A binder at this site had to cover a patch of leucine and tyrosine side chains while satisfying the exposed backbone and charged residues around it. The target was a winged helix-turn-helix transcriptional regulator from a Candidatus Lokiarchaeota archaeon.

Target sequence: MKPQDVEKNIQALNKVANRIINDIESEEEEDSTEDSDEETVDEIKRLIVNLLNGTEMSTPELRRYFKLSNTQIWKIMYDLENSHQIKRTDKKEGRAVVWTAN

Starting nanobody: QVQLVESGGGLVRTGGSLRLSCAASGSTSDILFWKWYRQAPGLQREWIATILSDGSTKYASSVEGRFTGSRENEETVYLYLNNLEPEDTAVYYCEVLKRSTLRNYWGQGTQVTVSS

Backbone model:
């Protein structure tokens, strides 16, 4: 995979997140978002929870699918687990954790 | 906005095979993933397969080894149903998630009936 393909995918996710937030905010008047990387991470979290609804995927699979670094994916999965949106299954893929949505 | 139409269902004997299709129309370039579900009368809807945009697939244990999902292009996925059993009788639905809306969209379903 070329580096520009990864960047293009990330930029597309950013555009989707910003468009959705703007549509919602025109209704609810949220008027300050200081960190667009935080908004992108929040949208990736929503996509992961939606994908895992019914589906089981390992951390490396999610990392590759969403084109994330090891640091980025583990921060996201930690946040989602701590907020009880995802859980670990008893399934194993080598040493990798296999996740599903709560 | 996207519309989904499932097709390919029908009546087959035990041990038979079918190919289901899910055709998407409208704004389809931003579909992130496709899922297949089924629902038998009086039962909860059951997830059976996920097809990711890179073509990889995941299956529920109840169908793994018998069902195969594939993505043909940005607008069409298939679900190949092999070695069908009466317990596979259900309405089969596809679902997509659109990246631009973060919303799920569903088709109307296609009936699969497996006779013994």
């Amino acid at each position: 995979m070329k580096p520009q393909d990864v960047e293009k995918n990330i930029q597309a996710l950013n555009k989707v997140a910003n468009r959705i937030i703007n549509d919602i905010e025109s209704e609810e008047e949220e008027d300050s978002t200081e960190d667009s990387d935080e908004e992108t991470v929040d949208e990736i979290k929503r996509l992961i929870v939606n994908l895992l609804n019914g589906t089981e995927m390992s951390t490396p699979e999610l990392r590759r699918y969403f084109k994330l670094s090891n640091t980025q994916i583990w921060k996201i999965m930690y946040d989602l687990e701590n907020s009880h949106q995802i859980k670990r299954t008893d399934k194993k893929e080598g040493r990798a954790v296999v996740w599903t949505a709560n | 906005q996207v519309q989904l139409v499932e097709s390919g269902g029908g009546l087959v004997r035990t041990g038979g095979s079918l190919r289901l299709s899910c055709a998407a129309s409208g704004s389809t370039s931003d579909i992130l993933f496709w899922k297949w579900y089924r629902q038998a009368p009086g039962l909860q809807r059951e997830w059976i397969a996920t097809i990711l945009s890179d073509g990889s697939t995941k299956y529920a244990s109840s169908v793994e080894g018998r069902f195969t999902g594939s993505r043909e292009n940005e607008e069409t996925v298939y679900l190949y149903l092999n070695n069908l059993e009466p317990e596979d009788t259900a309405v089969y639905y596809c679902e997509v998630l659109k990246r631009s809306t973060l919303r799920n969209y569903w088709g109307q379903g296609t009936q699969v009936t497996v006779s013994s």

All structures and outcomes here were computed, so each verdict reflects a predicted interface and not a measured affinity. Numbering is sequential along each chain, without an antibody scheme, and residues belong to the binder unless assigned to the target.

Initially, Leu32 and Phe33 in CDR1 and Leu52 in CDR2 covered target Leu47, Leu51 and Tyr65. Lys35 hydrogen-bonded to the backbone of target Asn50, Leu51 and Asn53, while framework Trp47 and CDR2 Thr50 met target Thr55. From CDR3, Leu97, Leu102 and Asn104 lined the helix bearing target Glu43, Leu47 and Asn50.

Round 1 combined p.Ser53Arg, p.Lys58His and p.Leu97Tyr, and predicted binding was reduced relative to the start. Arg53 lost serine's hydrogen bond to target Tyr65, and His58 gave up salt bridges to target Glu61 and Glu93. Tyr97 reached target Leu47, but the pose shifted and packing was lost elsewhere.

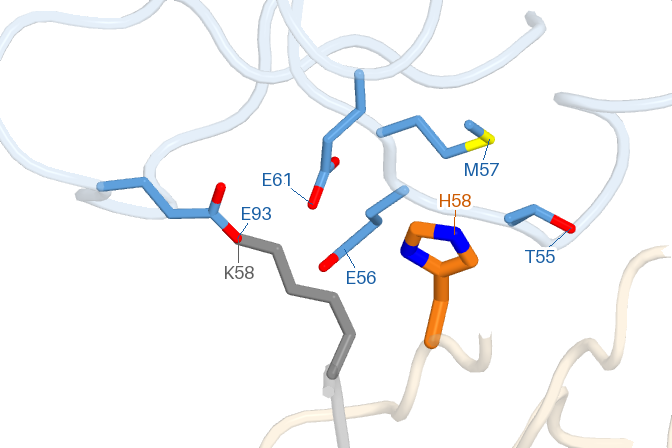
Mutation p.Lys58His near target Glu61 and Glu93, with the old side chain gray, the new one orange and target residues blue. Dashes in these pictures mark polar contacts in a single prediction; only those that persist from model to model count as bonds in the text.

In round 2, p.Phe33Val, p.Leu52Ile and p.Leu102Val made predicted affinity fall sharply. Val33 no longer reached target Asn50, Ile52 left target Leu51 and Tyr65, and Thr50 lost its hydrogen bond. The β-branched replacements probably filled the patch poorly.

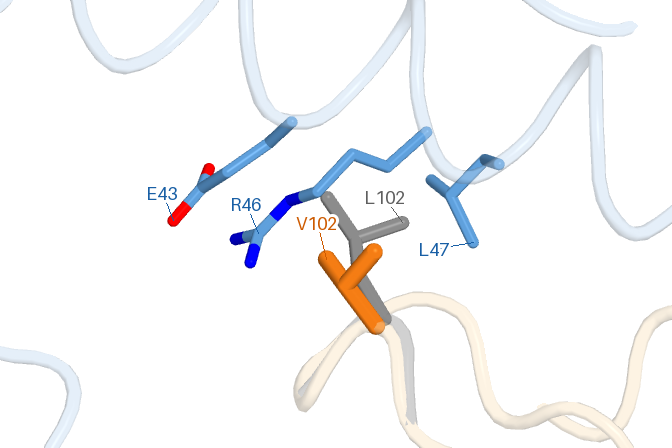
Overlay of p.Leu102Val beside target Glu43, Arg46 and Leu47.

Round 3 paired p.Ser53Arg with p.Leu97Trp and underperformed in silico. Trp97 gained a hydrogen bond to target Asn50 and contact with target Leu47, but Asn104 and Leu32 lost the corresponding interactions, suggesting an exchange with little net gain. Arg53 only grazed target Tyr65.

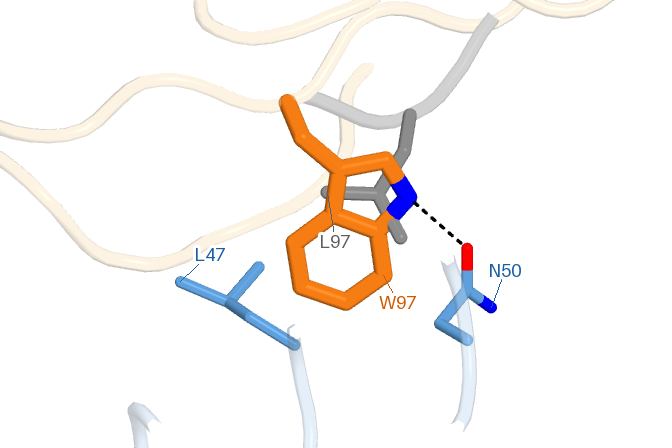
Mutation p.Leu97Trp with target Leu47 and Asn50.

Round 4 introduced p.Ser56Thr and p.Lys58His in CDR2; predicted binding improved, making this the current lead. His58 lay against target Thr55 and Met57 and hydrogen-bonded to target Glu61, which Thr56 now brushed. The lysine's salt bridges were apparently dispensable in this shifted pose.

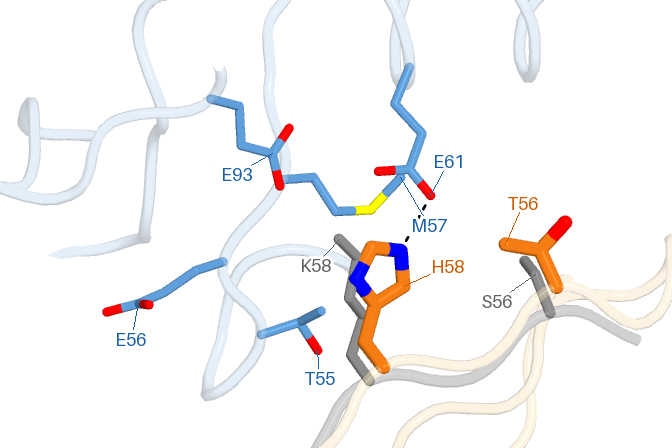
Mutations p.Lys58His and p.Ser56Thr near target Thr55, Met57 and Glu61.

With p.Ser53Arg and p.Leu102Glu in round 5, computed binding went up, and both were kept. Glu102 replaced leucine's packing with a salt bridge to target Arg46, plausibly outweighing repulsion from nearby target Glu43. Position 53 lost its side-chain hydrogen bond to target Tyr65 but retained the backbone one.

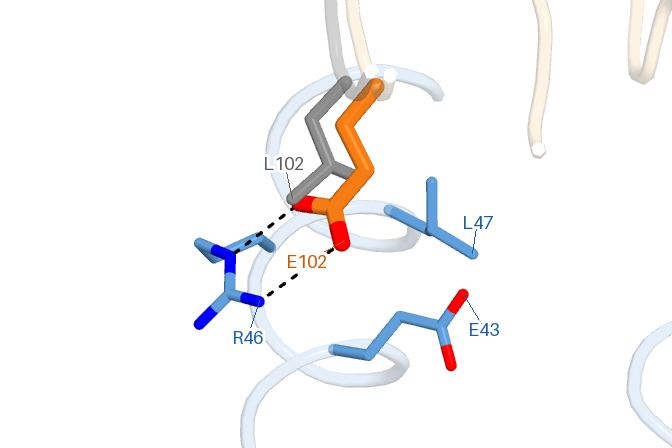
Mutation p.Leu102Glu among target Glu43, Arg46 and Leu47.

Round 6 tested p.Leu97Met and p.Arg99His in CDR3, and predicted affinity decreased. Met97 added contact with target Leu47, but His99 abandoned arginine's salt bridge to target Glu43 for packing against target Leu13 and Ala17. Leu32 also lost its packing against target Tyr65 and Phe66.

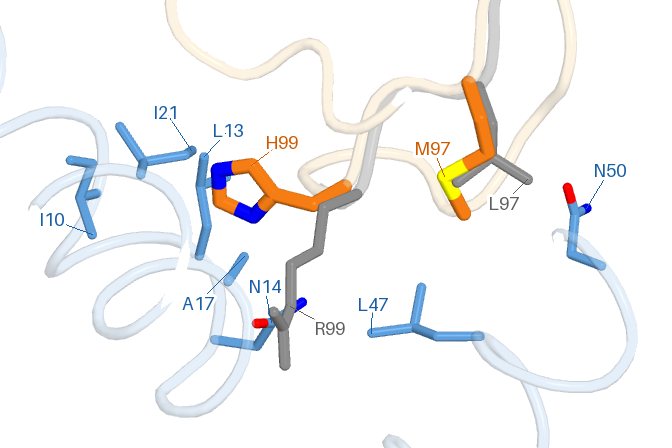
Overlay of p.Arg99His and p.Leu97Met near target Leu13, Ala17 and Leu47.

After p.Leu32Ile and p.Leu52Phe in round 7, predicted binding was greatly reduced. Ile32 stopped packing against target Tyr65 and Phe66. Phe52 kept leucine's partners, but its bulk may have contributed to a shift that cost Thr50 and Arg53 their hydrogen bonds.

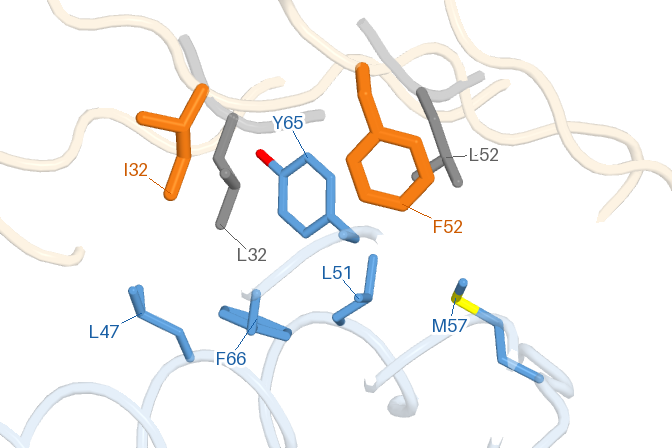
Mutations p.Leu52Phe and p.Leu32Ile with target Leu51, Tyr65 and Phe66.

Round 8, carrying p.Leu32Tyr, p.Phe33Gly and p.Glu102Asp, underperformed badly in silico. Tyr32 bonded to the backbone of target Leu47 but lost packing against the target's aromatic pair. Glycine removed the ring covering target Asn50 and Leu51, and the shorter Asp102 touched target Arg46 without a salt bridge.

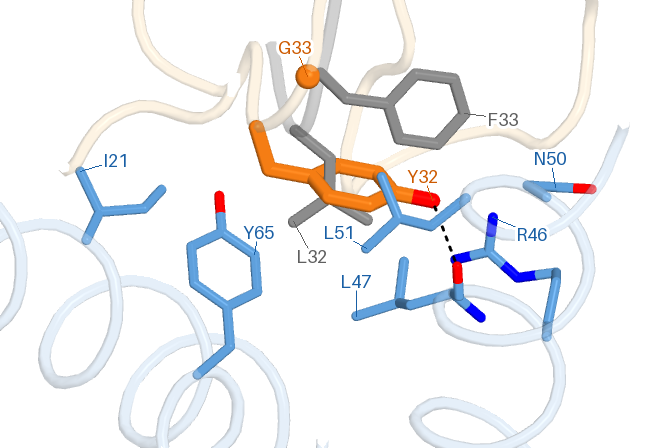
Overlay of p.Leu32Tyr and p.Phe33Gly beside target Leu47, Asn50 and Leu51.

In round 9, p.Phe33Leu and p.Arg53Leu sent computed binding down steeply. Leu53 kept the backbone hydrogen bond to target Tyr65 and added packing there, whereas Leu33 held target Leu51 but lost target Asn50. Hydrophobicity alone may therefore be insufficient at position 33.

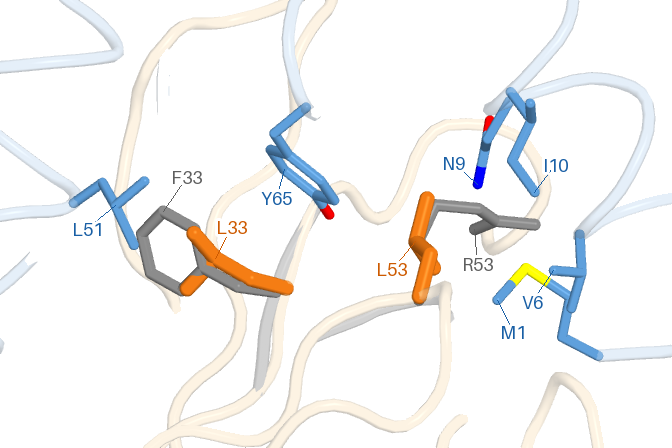
Overlay of p.Arg53Leu and p.Phe33Leu with target Ile10, Leu51 and Tyr65.

Round 10 brought together p.Leu32Ile, p.Leu52Arg and p.Glu102Asp, and predicted affinity fell markedly. The complex could not be modelled reliably, leaving the new contacts unknown. Placing a charge where Leu52 had met target Leu51, Met57 and Tyr65 was one plausible cost.

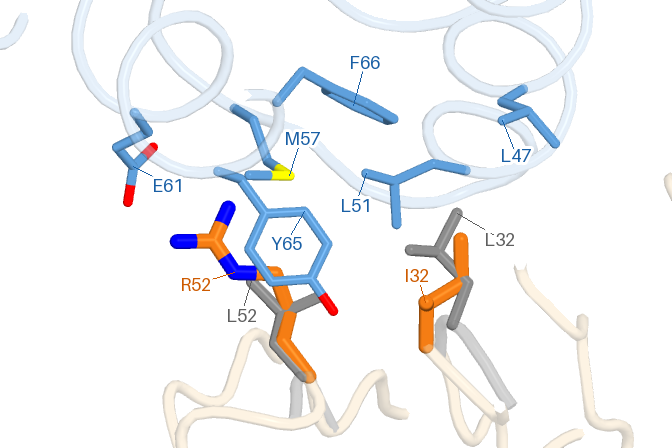
Mutations p.Leu32Ile and p.Leu52Arg superimposed on the earlier pose, near target Leu51, Met57 and Tyr65.

For p.Phe33Tyr, p.Lys35Arg and p.Glu102Leu in round 11, predicted binding was much reduced. Tyr33 and Arg35 both added hydrogen bonds to target Asn50, but Leu102 forfeited the salt bridge and Leu32 lost target Phe66 as the pose moved. The extra polar contacts may not have repaid the cost of shedding water.

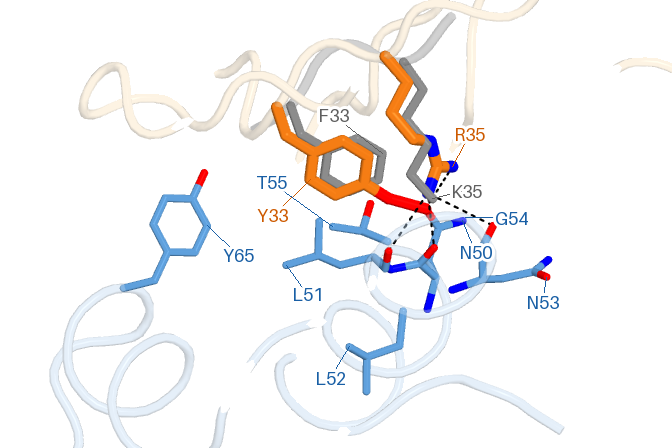
Mutations p.Lys35Arg and p.Phe33Tyr at target Asn50, Leu51 and Asn53.

Round 12 combined p.Lys35Arg with p.Leu97Phe, and computed binding went down. Phe97 added target Leu47, while Arg35 preserved the bonds to the target backbone but lost lysine's packing against target Leu51. Contacts were mostly gained, so they did not readily explain the result.

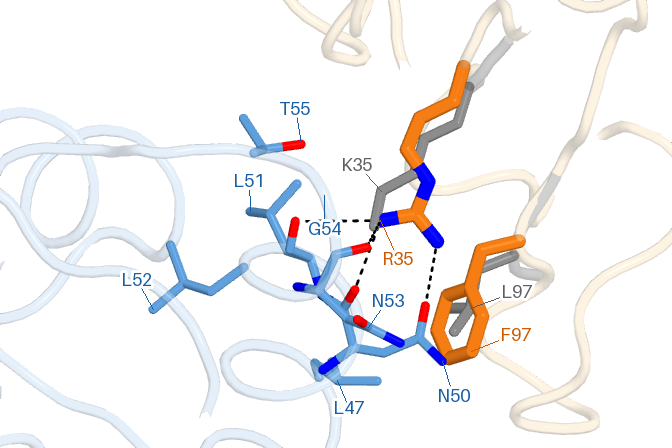
Mutations p.Lys35Arg and p.Leu97Phe near target Leu47, Asn50 and Leu51.

With p.Leu52Ile and p.Arg53Leu, round 13 produced a large decrease in predicted affinity. Ile52 retained target Tyr65 but lost target Leu51 and Met57, suggesting that branching mattered even at equal size. Leu53 exchanged a backbone hydrogen bond to target Tyr65 for packing.

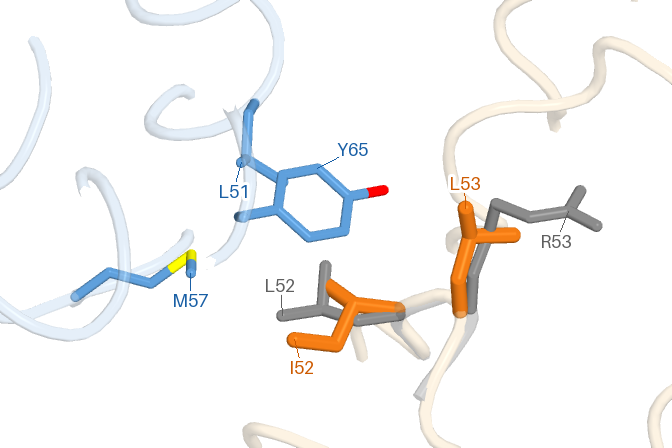
Overlay of p.Leu52Ile and p.Arg53Leu beside target Leu51, Met57 and Tyr65.

Round 14 introduced p.Phe33Leu, p.Lys35Ile and p.Leu97Asn and strongly underperformed in silico. No dependable binding geometry emerged. All three original residues had contacted target Asn50, and isoleucine's side chain could not supply lysine's hydrogen bonds, a likely liability.

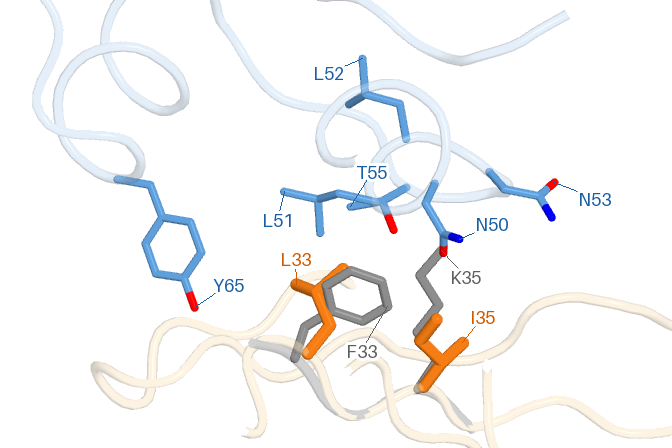
Mutations p.Lys35Ile and p.Phe33Leu superimposed on the earlier pose, near target Asn50, Leu51 and Asn53.

In round 15, p.Leu32Trp, p.Leu97Tyr and p.Arg99Pro made predicted affinity rise, and this variant became the current lead. Trp32 kept leucine's contacts and extended to target Met1 and Ile10, while Tyr97 added target Arg46 and Leu47. Pro99 rested against target Glu43 and Leu47 without arginine's salt bridge. Broader packing probably helped, although no mutation was tested alone.

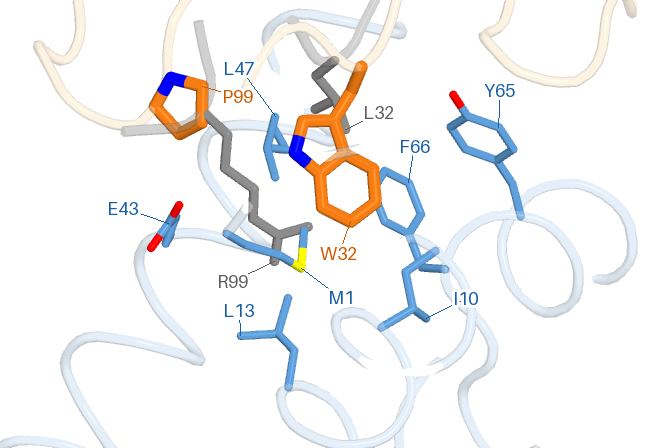
Overlay of p.Leu32Trp and p.Arg99Pro with target Met1, Ile10, Glu43 and Leu47.

Round 16 applied p.Trp32Phe and p.Pro99Arg, and predicted binding was sharply reduced. The smaller Phe32 missed target Met1 and Ile10, and Arg99 did not recover its salt bridge to target Glu43. Tyr97 remained but lost target Arg46, suggesting that its contribution depended on the accompanying residues.

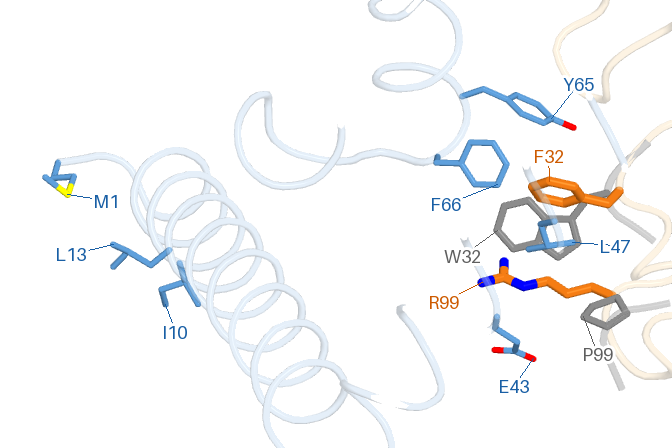
Mutations p.Trp32Phe and p.Pro99Arg near target Met1, Ile10 and Glu43.

After p.Ser29Thr, p.Lys35Arg and p.Thr50Asn in round 17, computed binding went far down. In CDR1, Thr29 left target Lys2 and only skimmed target Pro3, while Arg35 again lost packing against target Leu51. Asn50 bonded to that residue's backbone, surrendering threonine's hydrogen bond and packing with target Thr55.

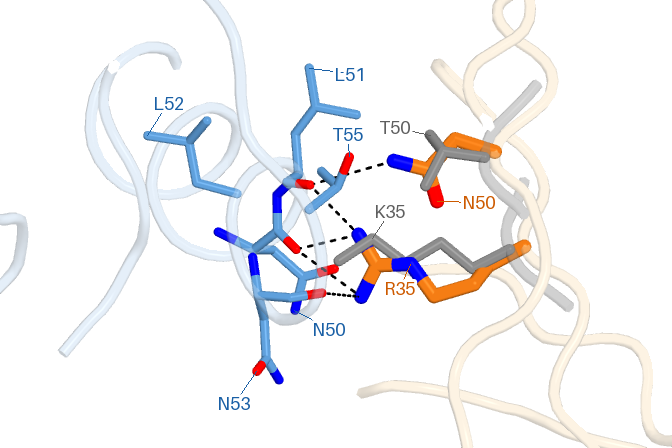
Mutations p.Lys35Arg and p.Thr50Asn beside target Leu51, Asn53 and Thr55.

Round 18 paired p.Leu52Gly with p.Glu102Gln, and predicted affinity decreased. Gly52 lost target Leu51 and scarcely reached target Tyr65, while neutral Gln102 met target Arg46 without a salt bridge. The pose shifted, with Thr50 and Thr56 replacing Trp32 against target Tyr65, perhaps in partial compensation.

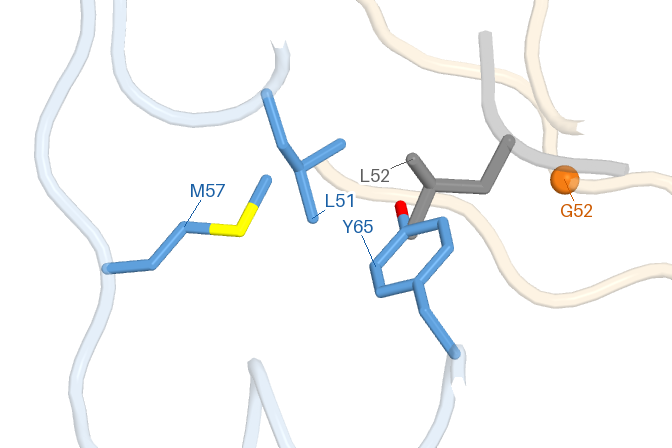
Mutation p.Leu52Gly with target Leu51, Met57 and Tyr65.

The best design overall came from round 15 and carried p.Leu32Trp, p.Ser53Arg, p.Ser56Thr, p.Lys58His, p.Leu97Tyr, p.Arg99Pro and p.Leu102Glu. It far outperformed the start in silico, with a confidently predicted interface.

Final sequence: QVQLVESGGGLVRTGGSLRLSCAASGSTSDIWFWKWYRQAPGLQREWIATILRDGTTHYASSVEGRFTGSRENEETVYLYLNNLEPEDTAVYYCEVYKPSTERNYWGQGTQVTVSS

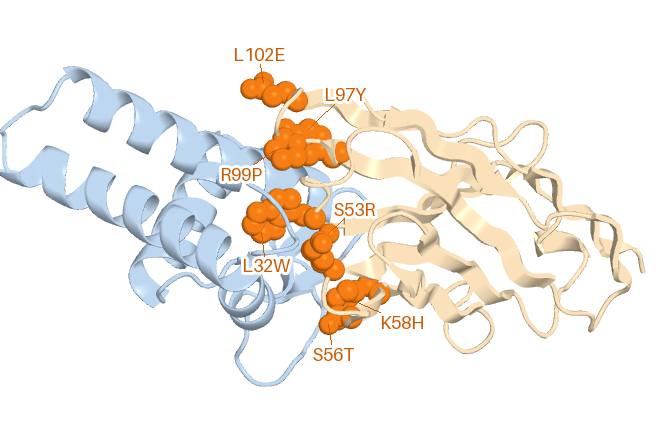
The final complex, with the target pale blue, the binder pale orange and side chains differing from the start as orange spheres.

The predictions favored a closely fitted hydrophobic core: tryptophan at binder position 32 reaching target Met1, Ile10, Leu47, Tyr65 and Phe66, phenylalanine at 33 over target Asn50 and Leu51, and leucine at 52 against target Leu51 and Tyr65. Around it, they favored Lys35 donating hydrogen bonds to the target backbone, Thr50 pairing with target Thr55, and Glu102 opposite target Arg46. His58 was favored alongside Thr56, and Tyr97 alongside Trp32 and Pro99.

Because mutations always came in groups, these preferences remain inferences. Within that limit, the predictions argued against replacing Phe33, Lys35 or Leu52, even conservatively, against isoleucine or smaller aromatic rings at 32, and against shortening or neutralizing the acid at 102.